# Supplementary note: substitutions in a three-dimensional binder interface on an Hpt domain

## The target and the starting design

The target was an Hpt domain-containing protein from Brevundimonas. Hpt domains relay phosphoryl groups in bacterial signalling.

Target sequence: MSGIPEALRARFVERCRADLETLEGRPDQGVLHRLAHGLSGAGGTFGHPEISGAAGRIDDVLADGGEPEPGDLDALADALRAVIRSAG

The binder was a minibinder of 89 residues.

Starting design: SLFFDEEELVERLLEKVKGKGLSEGQLLHVFFNFFFQVLEENGISHEEVDEKDFDFFKNVAIKVLEKIGASDKIEKIVSYIDDFEEFLQ

Computed backbone of the complex, before any changes:
């Protein structure tokens, strides 16, 4: 029973819904960078390695001034959808 | 805040992570599960967690990272703990 409260997990899922909508809207690099950084941390915190992995790779590339791989953007979107579907 | 015994918590958390070669994300997950476990042991709900509790948690996390030779991860993990504090608020 120890671990992160269900209410906080539910709030994380709602953030995933909002972030997926943002990601699908083709955000500029500044918005994308903030989104990826936040999901890299929150994905780790809540135990979703596919989110933290894809978001972390996007965050790292943007921090270096590069462009994210399209495959990583797709992987992040798919990971977010999986979390949202599991909660539903 | 009920976090008295920093050294005890450092040793408990260290035992959960040492020798396992965990990634940043895995360390963060273990750290937060441990944090909420400690809150529950002390009867503190997540709604009662304040800035001093987060400062204490960061101190415990930093010391564990130093002990496992992962000082290079401190800045990122602290930033994620700060992000979670904001998320909680």
């Amino acid at each position: 029973m120890s671990g992160i409260p269900e209410a906080l997990r539910a709030r994380f899922v709602e953030r995933c819904r909002a972030d997926l909508e943002t990601l699908e809207g083709r955000p500029d690099q500044g918005v994308l960078h903030r989104l990826a950084h936040g999901l890299s941390g929150a994905g780790g915190t809540f135990g979703h390695p596919e989110i933290s992995g894809a978001a972390g790779r996007i965050d790292d590339v943007l921090a270096d001034g590069g462009e994210p791989e399209p495959g990583d953007l797709d992987a992040l979107a798919d990971a977010l959808r999986a979390v949202i579907r599991s909660a539903g | 805040s009920l976090f008295f015994d920093e050294e005890e918590l450092v040793e408990r958390l260290l035992e959960k992570v040492k020798g396992k070669g965990l990634s940043e994300g895995q360390l963060l997950h273990v750290f937060f599960n441990f944090f909420f476990q400690v809150l529950e042991e002390n009867g503190i709900s997540h709604e009662e967690v304040d800035e001093k509790d987060f400062d204490f948690f960061k101190n415990v996390a930093i010391k564990v990272l130093e002990k496992i030779g992962a000082s290079d991860k401190i800045e990122k993990i602290v930033s994620y703990i700060d992000d979670f504090e904001e998320f909680l608020q």

All structures and outcomes here are computed, not measured: each verdict reflects how a structure prediction model rated the interface, and no assay was run.

The starting design was modelled with its helices 2 and 4 against the target. From helix 2, binder Leu28 lay against target Gly41, Gly44 and Thr45. Binder His29 reached the backbone of target Thr45 and Gly47, Phe32 met Thr45, and Phe36 filled a pocket of target Gly3, Ile4, Pro5 and Leu8. Binder His46, in a loop, also touched Pro5 and Leu8. From helix 4, binder Lys76 paired with target Asp60, Tyr80 covered His37, Ser40 and Gly41, Phe84 met Thr45 and Phe46, Phe87 sat by Arg11, Phe12 and Phe46, and Leu88 touched Leu8. Each candidate below altered the best design so far.

## Arginine in place of His29, isoleucine in place of Leu88

Binder His29 hydrogen-bonded to the backbone of target Thr45 and Gly47 and lay against Phe46 and Gly47. Binder Leu88 rested on target Leu8. The two substitutions together were a probable wash on the target, so the best design so far stayed as it was. Arg29 kept only its contact with target Gly47, while Ile88 still covered Leu8, a like-for-like hydrophobic exchange.

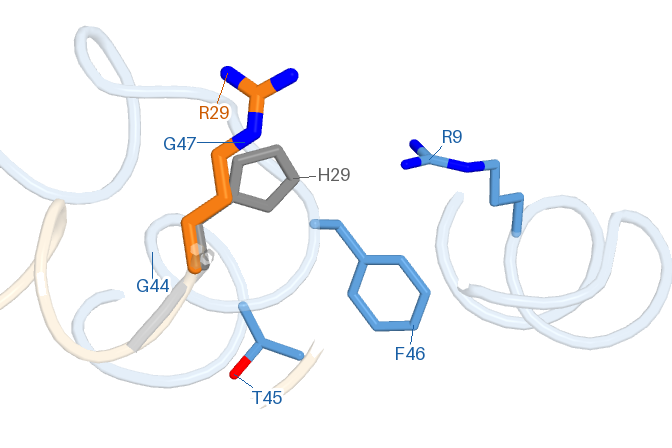
Arginine (orange) in place of binder His29 (gray), with target Arg9, Gly44, Thr45, Phe46 and Gly47 in blue. Throughout, dashed lines are the polar contacts of just the one model drawn; the description keeps to bonds found in a majority of the models.

## Tyrosine in place of Ser79, glycine in place of Phe84

Binder Ser79 only grazed target His37, whereas binder Phe84 lay against target Thr45 and Phe46. With both substitutions, the binder was predicted to bind the target far less avidly, and the candidate was dropped. Tyr79 gained a hydrogen bond and packing with target His37, but Gly84 held no lasting contact. Losing the phenylalanine's hydrophobic surface probably outweighed that gain, though the pair was not separated.

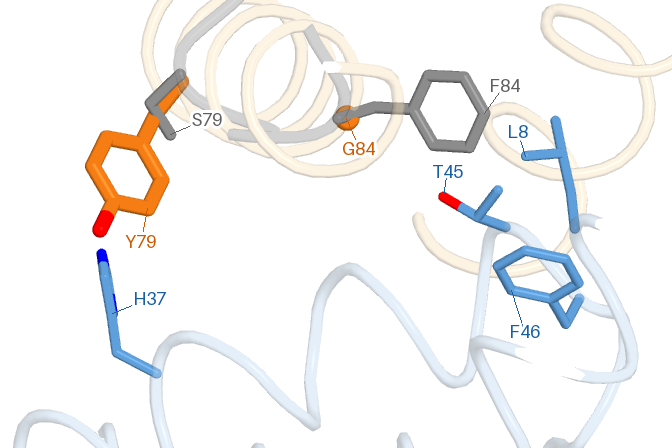
Glycine in place of binder Phe84 and tyrosine in place of Ser79, with target Leu8, His37, Thr45 and Phe46.

## Tryptophan in place of Phe32, glutamine in place of Leu88

Binder Phe32 packed against target Thr45, and binder Leu88 against target Leu8. The predicted change in binding was a decrease, and the best design so far was kept. Trp32 touched target Ile4 as well as Thr45 and hydrogen-bonded to Thr45. At position 88, the binder's backbone hydrogen-bonded to target Arg11, but the side chain's contact with Leu8 was gone. Polar glutamine may suit that hydrophobic spot poorly; the tryptophan's share is unknown.

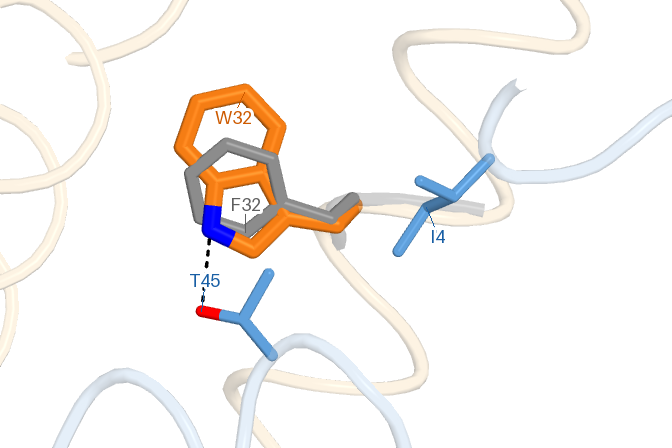
Tryptophan in place of binder Phe32, with target Ile4 and Thr45.

## Tyrosine in place of His29

Binder His29 still made its hydrogen bonds to the backbone of target Thr45 and Gly47 and packed against Phe46 and Gly47. Tyrosine on the target was another probable wash by prediction, and it was not carried forward. Tyr29 kept the packing but not the hydrogen bonds, and binder Leu28 lost touch with target Gly44 and Thr45. The retained aromatic packing may have offset those losses.

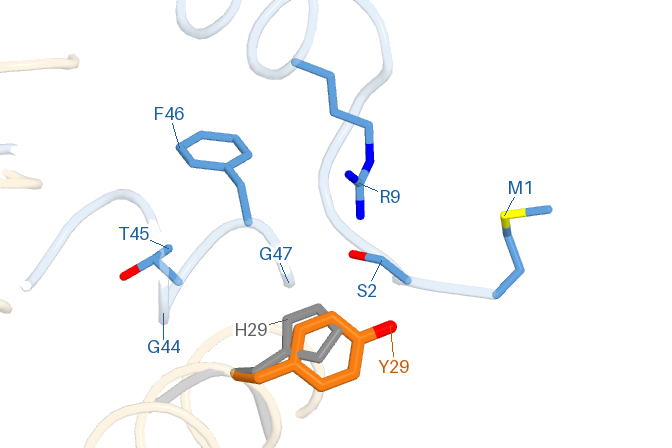
Tyrosine in place of binder His29, with target Met1, Ser2, Arg9, Gly44, Thr45, Phe46 and Gly47.

## Alanine in place of Phe32, isoleucine in place of Leu88

Binder Phe32 lay against target Thr45, and binder Leu88 against target Leu8. With this pair, the binder may well bind the target more avidly, according to the model, and the candidate became the best design so far. Ala32 touched target Ile4 instead of Thr45, Ile88 held on to Leu8, and binder Leu28 now met only Gly41. Fewer contacts do not explain a gain; a small residue at position 32 may simply fit better, but the pair was tested together.

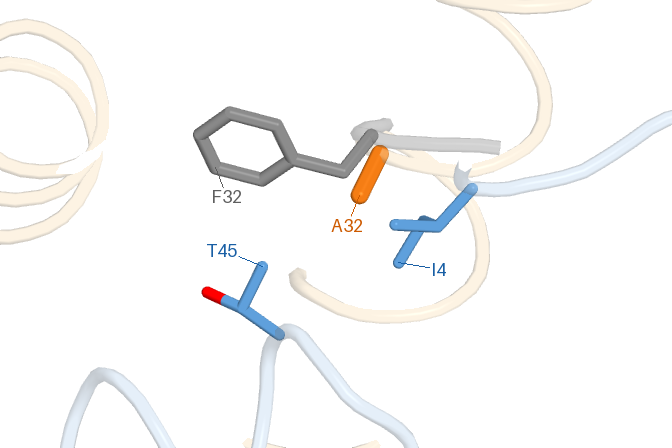
Alanine in place of binder Phe32, with target Ile4 and Thr45.

## Tryptophan in place of Phe36, tyrosine in place of Glu40

Binder Phe36 packed against target Gly3, Ile4, Pro5 and Leu8, while binder Glu40 scarcely met target Ser2. The predicted change in binding was a decrease, so neither substitution was kept. Trp36 touched the same four target residues. Tyr40 added packing on target Met1 and a hydrogen bond to the backbone of Gly3, and binder Leu28 regained Gly44 and Thr45. The contacts do not account for the loss, though tryptophan's greater bulk may have been a strain.

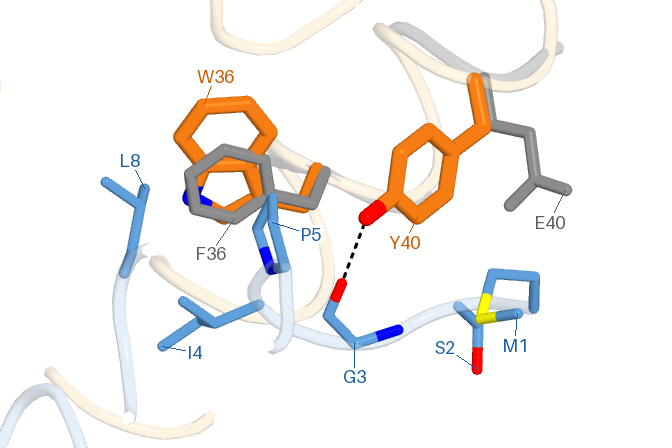
Tryptophan in place of binder Phe36 and tyrosine in place of Glu40, with target Met1, Ser2, Gly3, Ile4, Pro5 and Leu8.

## Isoleucine in place of Ala32, valine in place of Tyr80

Binder Ala32 touched target Ile4. Binder Tyr80 packed against target His37, Ser40 and Gly41 and hydrogen-bonded to Ser40. Together, the substitutions were a probable impairment on the target, and the best design so far stood. Ile32 added packing on target Thr45, but Val80 kept only Gly41, and the salt bridge from binder Lys76 to target Asp60 disappeared. Valine's smaller, non-aromatic side chain probably covers less here, although isoleucine may have contributed.

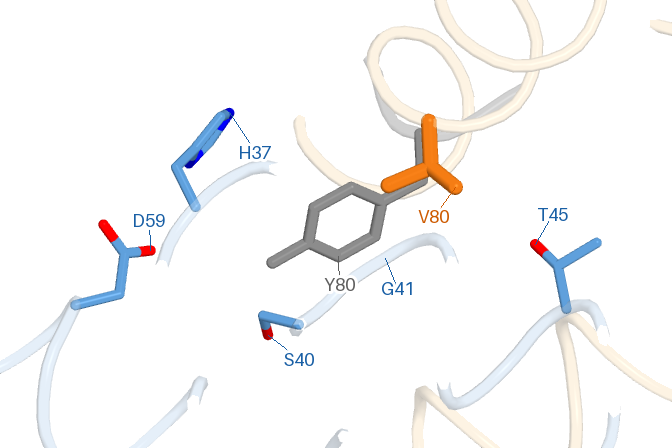
Valine in place of binder Tyr80, with target His37, Ser40, Gly41, Thr45 and Asp59.

## Valine in place of Phe36

Binder Phe36 filled the pocket of target Gly3, Ile4, Pro5 and Leu8. With valine there, the binder may well bind the target less avidly, the model suggested, and phenylalanine was retained. Val36 no longer reached target Leu8. Binder Leu28 regained Gly44 and Thr45, and binder Ala32 moved from Ile4 to Thr45. The likely reason is size: valine offers less hydrophobic surface.

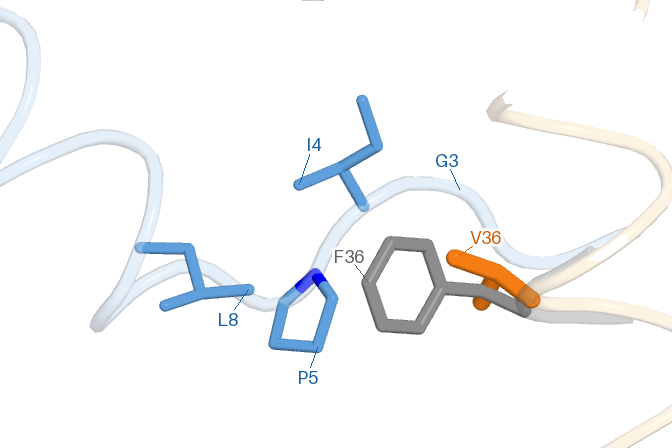
Valine in place of binder Phe36, with target Gly3, Ile4, Pro5 and Leu8.

## Lysine in place of Leu28

Binder Leu28 rested on target Gly41. The predicted change in binding was a large decrease, and leucine stayed. The model could not place Lys28 with any confidence, so no contact can be assigned to it. A charged side chain probably fits badly where leucine offered a hydrophobic one.

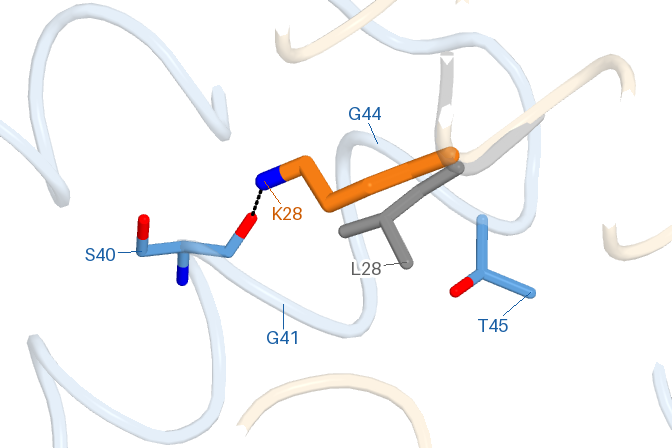
Lysine in place of binder Leu28, with target Ser40, Gly41, Gly44 and Thr45.

## Valine in place of Leu28

The same binder residue, Leu28, again began against target Gly41. Valine on the target was a probable wash by prediction, and the best design so far was unchanged. Val28 packed against target Gly44 instead, and binder His29 gained a hydrogen bond to the backbone of Gly44. Valine is smaller than leucine but equally hydrophobic, which may be why it was tolerated.

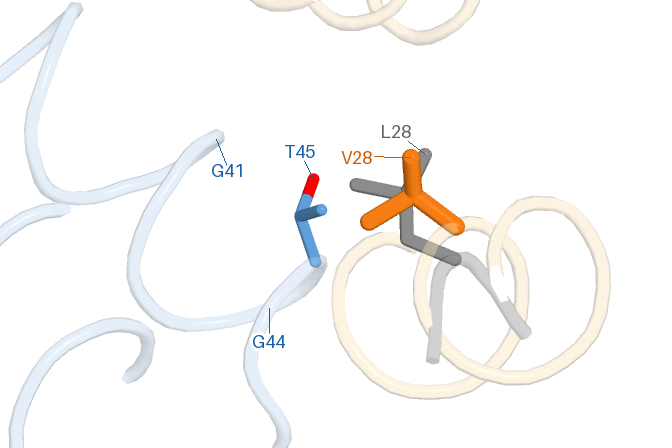
Valine in place of binder Leu28, with target Gly41, Gly44 and Thr45.

## Glutamate in place of Tyr80

Binder Tyr80 covered target His37, Ser40 and Gly41, with a hydrogen bond to Ser40. With glutamate, the binder was predicted to bind the target less avidly, and the candidate was set aside. Glu80 touched only target Gly41, and binder Lys76 again lost its salt bridge with target Asp60. The acid lacks the aromatic ring that had covered His37, a plausible cause.

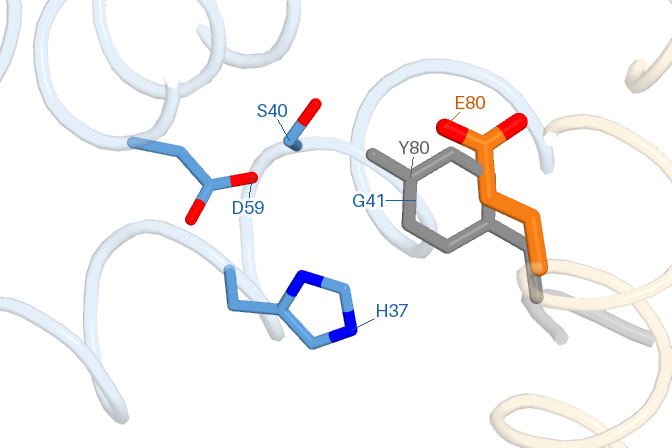
Glutamate in place of binder Tyr80, with target His37, Ser40, Gly41 and Asp59.

## Histidine in place of Tyr80

Binder Tyr80 started from the same contacts with target His37, Ser40 and Gly41. The predicted change in binding was an increase, and histidine was carried forward in the new best design so far. His80 kept its packing on target His37 and Gly41 but lost Ser40 and the hydrogen bond to it. The contact list does not explain the gain; a smaller aromatic ring may be easier to accommodate.

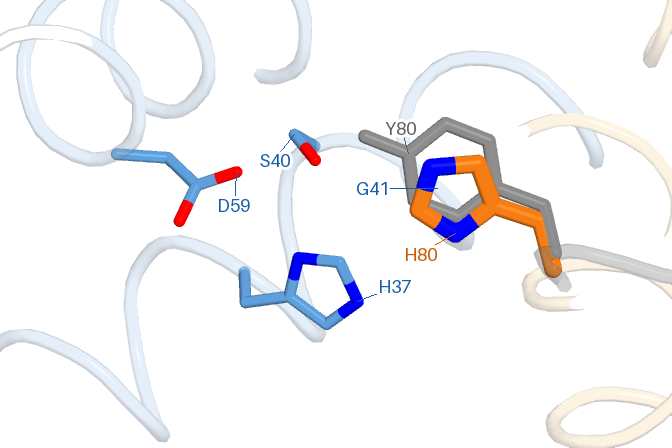
Histidine in place of binder Tyr80, with target His37, Ser40, Gly41 and Asp59.

## Glutamate in place of His46

Binder His46, in its loop, packed against target Pro5 and Leu8. Glutamate on the target was a probable wash in the model, and histidine remained. Glu46 kept target Pro5 but let go of Leu8. That contact, as histidine made it, probably counted for little.

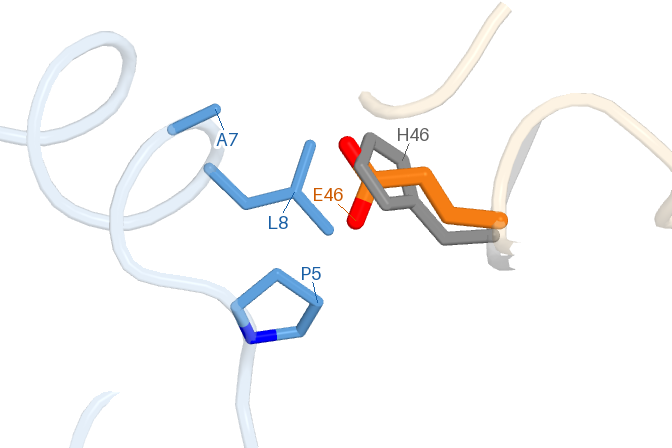
Glutamate in place of binder His46, with target Pro5, Ala7 and Leu8.

## Histidine in place of Leu28

Binder Leu28 still lay against target Gly41. With histidine, the binder may well bind the target far less avidly, by the model's estimate, and leucine was kept. His28 packed against target Gly44. Elsewhere, binder His29 hydrogen-bonded to the backbone of Gly44, binder Ser79 hydrogen-bonded to target His37, and binder Ala32 exchanged Ile4 for Thr45. These gains did not rescue the candidate, perhaps because histidine is more polar than leucine.

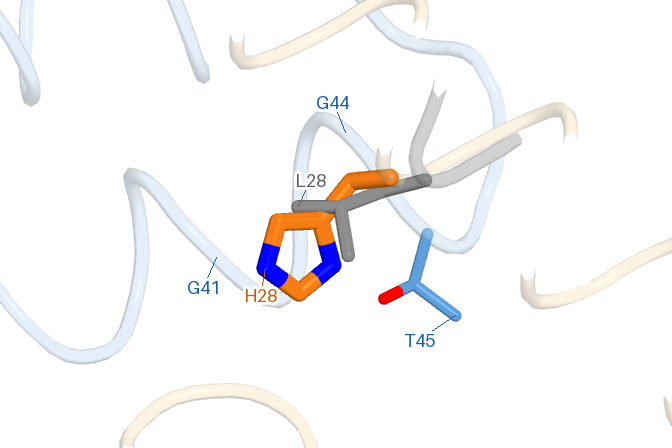
Histidine in place of binder Leu28, with target Gly41, Gly44 and Thr45.

## Tryptophan in place of His46

Binder His46 packed against target Pro5 and Leu8. The predicted change in binding was an increase, and tryptophan entered the best design so far. Trp46 touched the same two target residues. Its larger aromatic surface probably covers them more fully.

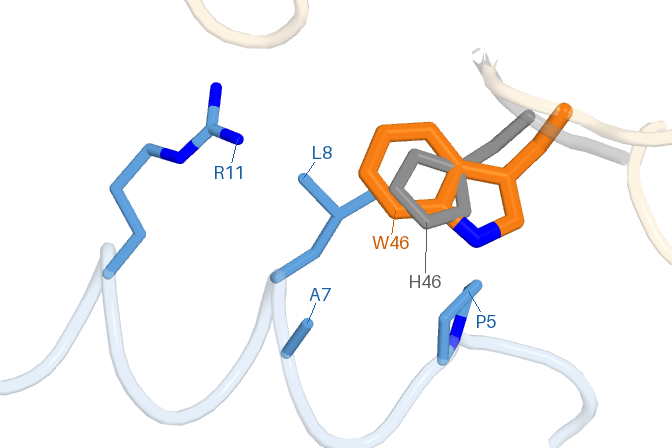
Tryptophan in place of binder His46, with target Pro5, Ala7, Leu8 and Arg11.

## Leucine in place of His80, phenylalanine in place of Gln89

Binder His80 packed against target His37 and Gly41, while binder Gln89 came only marginally near target Arg11. On the target, this pair was a probable and severe impairment, and it was rejected. Leu80 kept both of histidine's contacts, Phe89 found no stable partner, and binder Phe87 added target Arg15. The contacts do not explain so large a predicted loss, nor show which substitution caused it.

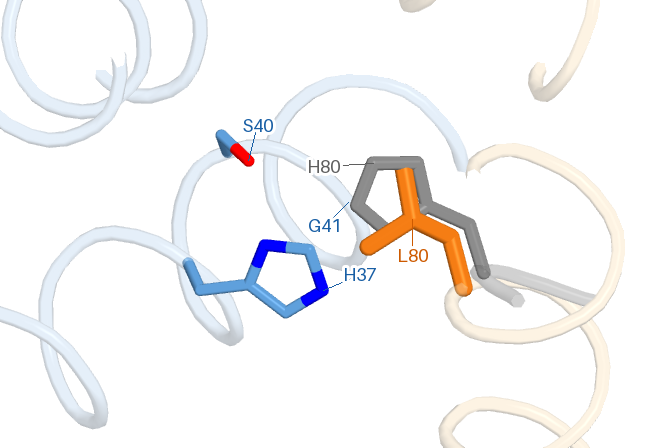
Leucine in place of binder His80, with target His37, Ser40 and Gly41.

## Aspartate in place of Gly25, methionine in place of Phe36

Binder Gly25 lightly brushed target Gly44 and Thr45, and binder Phe36 filled its pocket of target Gly3, Ile4, Pro5 and Leu8. With both changes, the binder was predicted to bind the target less avidly, and the best design so far was retained. Asp25 hydrogen-bonded to and packed on target Ser52. Met36 kept only Ile4 and Pro5, binder Phe87 gained Leu8, and binder Lys76 lost its salt bridge with target Asp59. Methionine's lack of an aromatic ring may matter, but the pair was not separated.

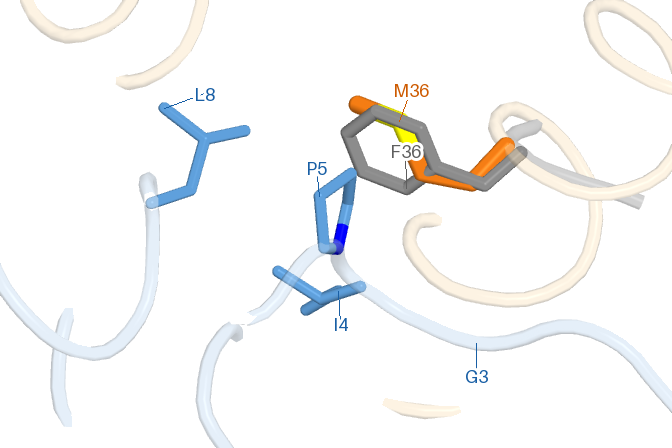
Methionine in place of binder Phe36, with target Gly3, Ile4, Pro5 and Leu8.

## Serine in place of Gly25, leucine in place of Phe84

Binder Gly25 again made only slight contact with target Gly44 and Thr45, and binder Phe84 packed against target Thr45 and Phe46. The predicted change in binding was a decrease, and neither substitution was adopted. Ser25 hydrogen-bonded to target Ser52, but Leu84 lost Phe46. Binder His29 gained the backbone of Gly44, Ala32 gained Thr45, and Trp46 gained Ala7. Losing an aromatic partner for target Phe46 is a likely cause, with serine's part unresolved.

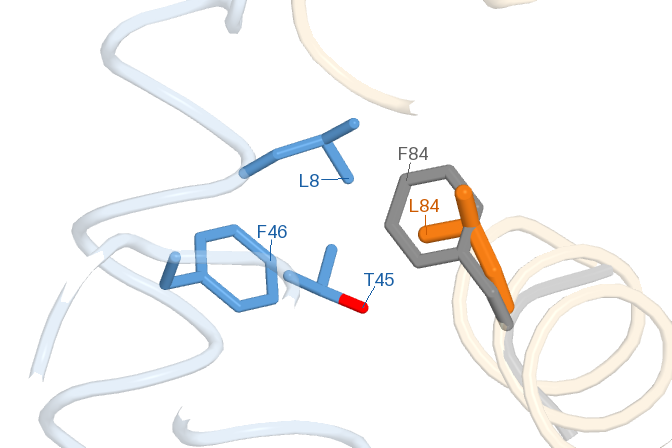
Leucine in place of binder Phe84, with target Leu8, Thr45 and Phe46.

## The final design

The best design overall carried alanine in place of Phe32, isoleucine in place of Leu88, histidine in place of Tyr80 and tryptophan in place of His46. It was predicted to bind far better than the starting design, with a confidently modelled interface; real binding remains untested.

Final design: SLFFDEEELVERLLEKVKGKGLSEGQLLHVFANFFFQVLEENGISWEEVDEKDFDFFKNVAIKVLEKIGASDKIEKIVSHIDDFEEFIQ

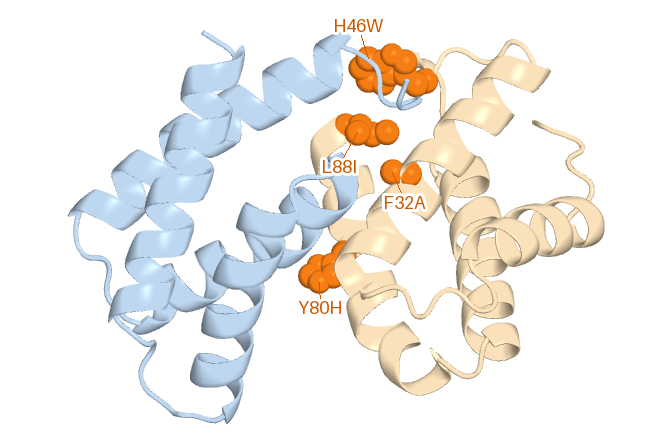
The whole final complex, with the target in pale blue, the binder in pale orange and the substituted side chains as orange spheres.

## What this target wants from a binder

The predictions favor a hydrophobic, partly aromatic binder surface. At position 36, they favor phenylalanine against target Gly3, Ile4, Pro5 and Leu8: valine alone was worse, and tryptophan and methionine were worse in pairs. Position 46 favors tryptophan over Pro5 and Leu8, while histidine and glutamate ranked alike. Position 84 appears to need phenylalanine for Thr45 and Phe46, though both replacements came with a second substitution.

At position 28, near Gly41 and Gly44, leucine or valine is favored, and lysine and histidine are best avoided. At position 80, histidine surpassed tyrosine, and glutamate was worse; valine and leucine also did poorly, but only in pairs. Position 32 seems to prefer small alanine, and position 88 accepts isoleucine against Leu8, with the same reservation. Position 29 looks tolerant.

Added contacts were a poor guide by themselves. New hydrogen bonds from positions 25, 40 and 79 all appeared in candidates predicted to be worse, so the predictions favor protecting the hydrophobic core of the interface before adding polar contacts at its edge.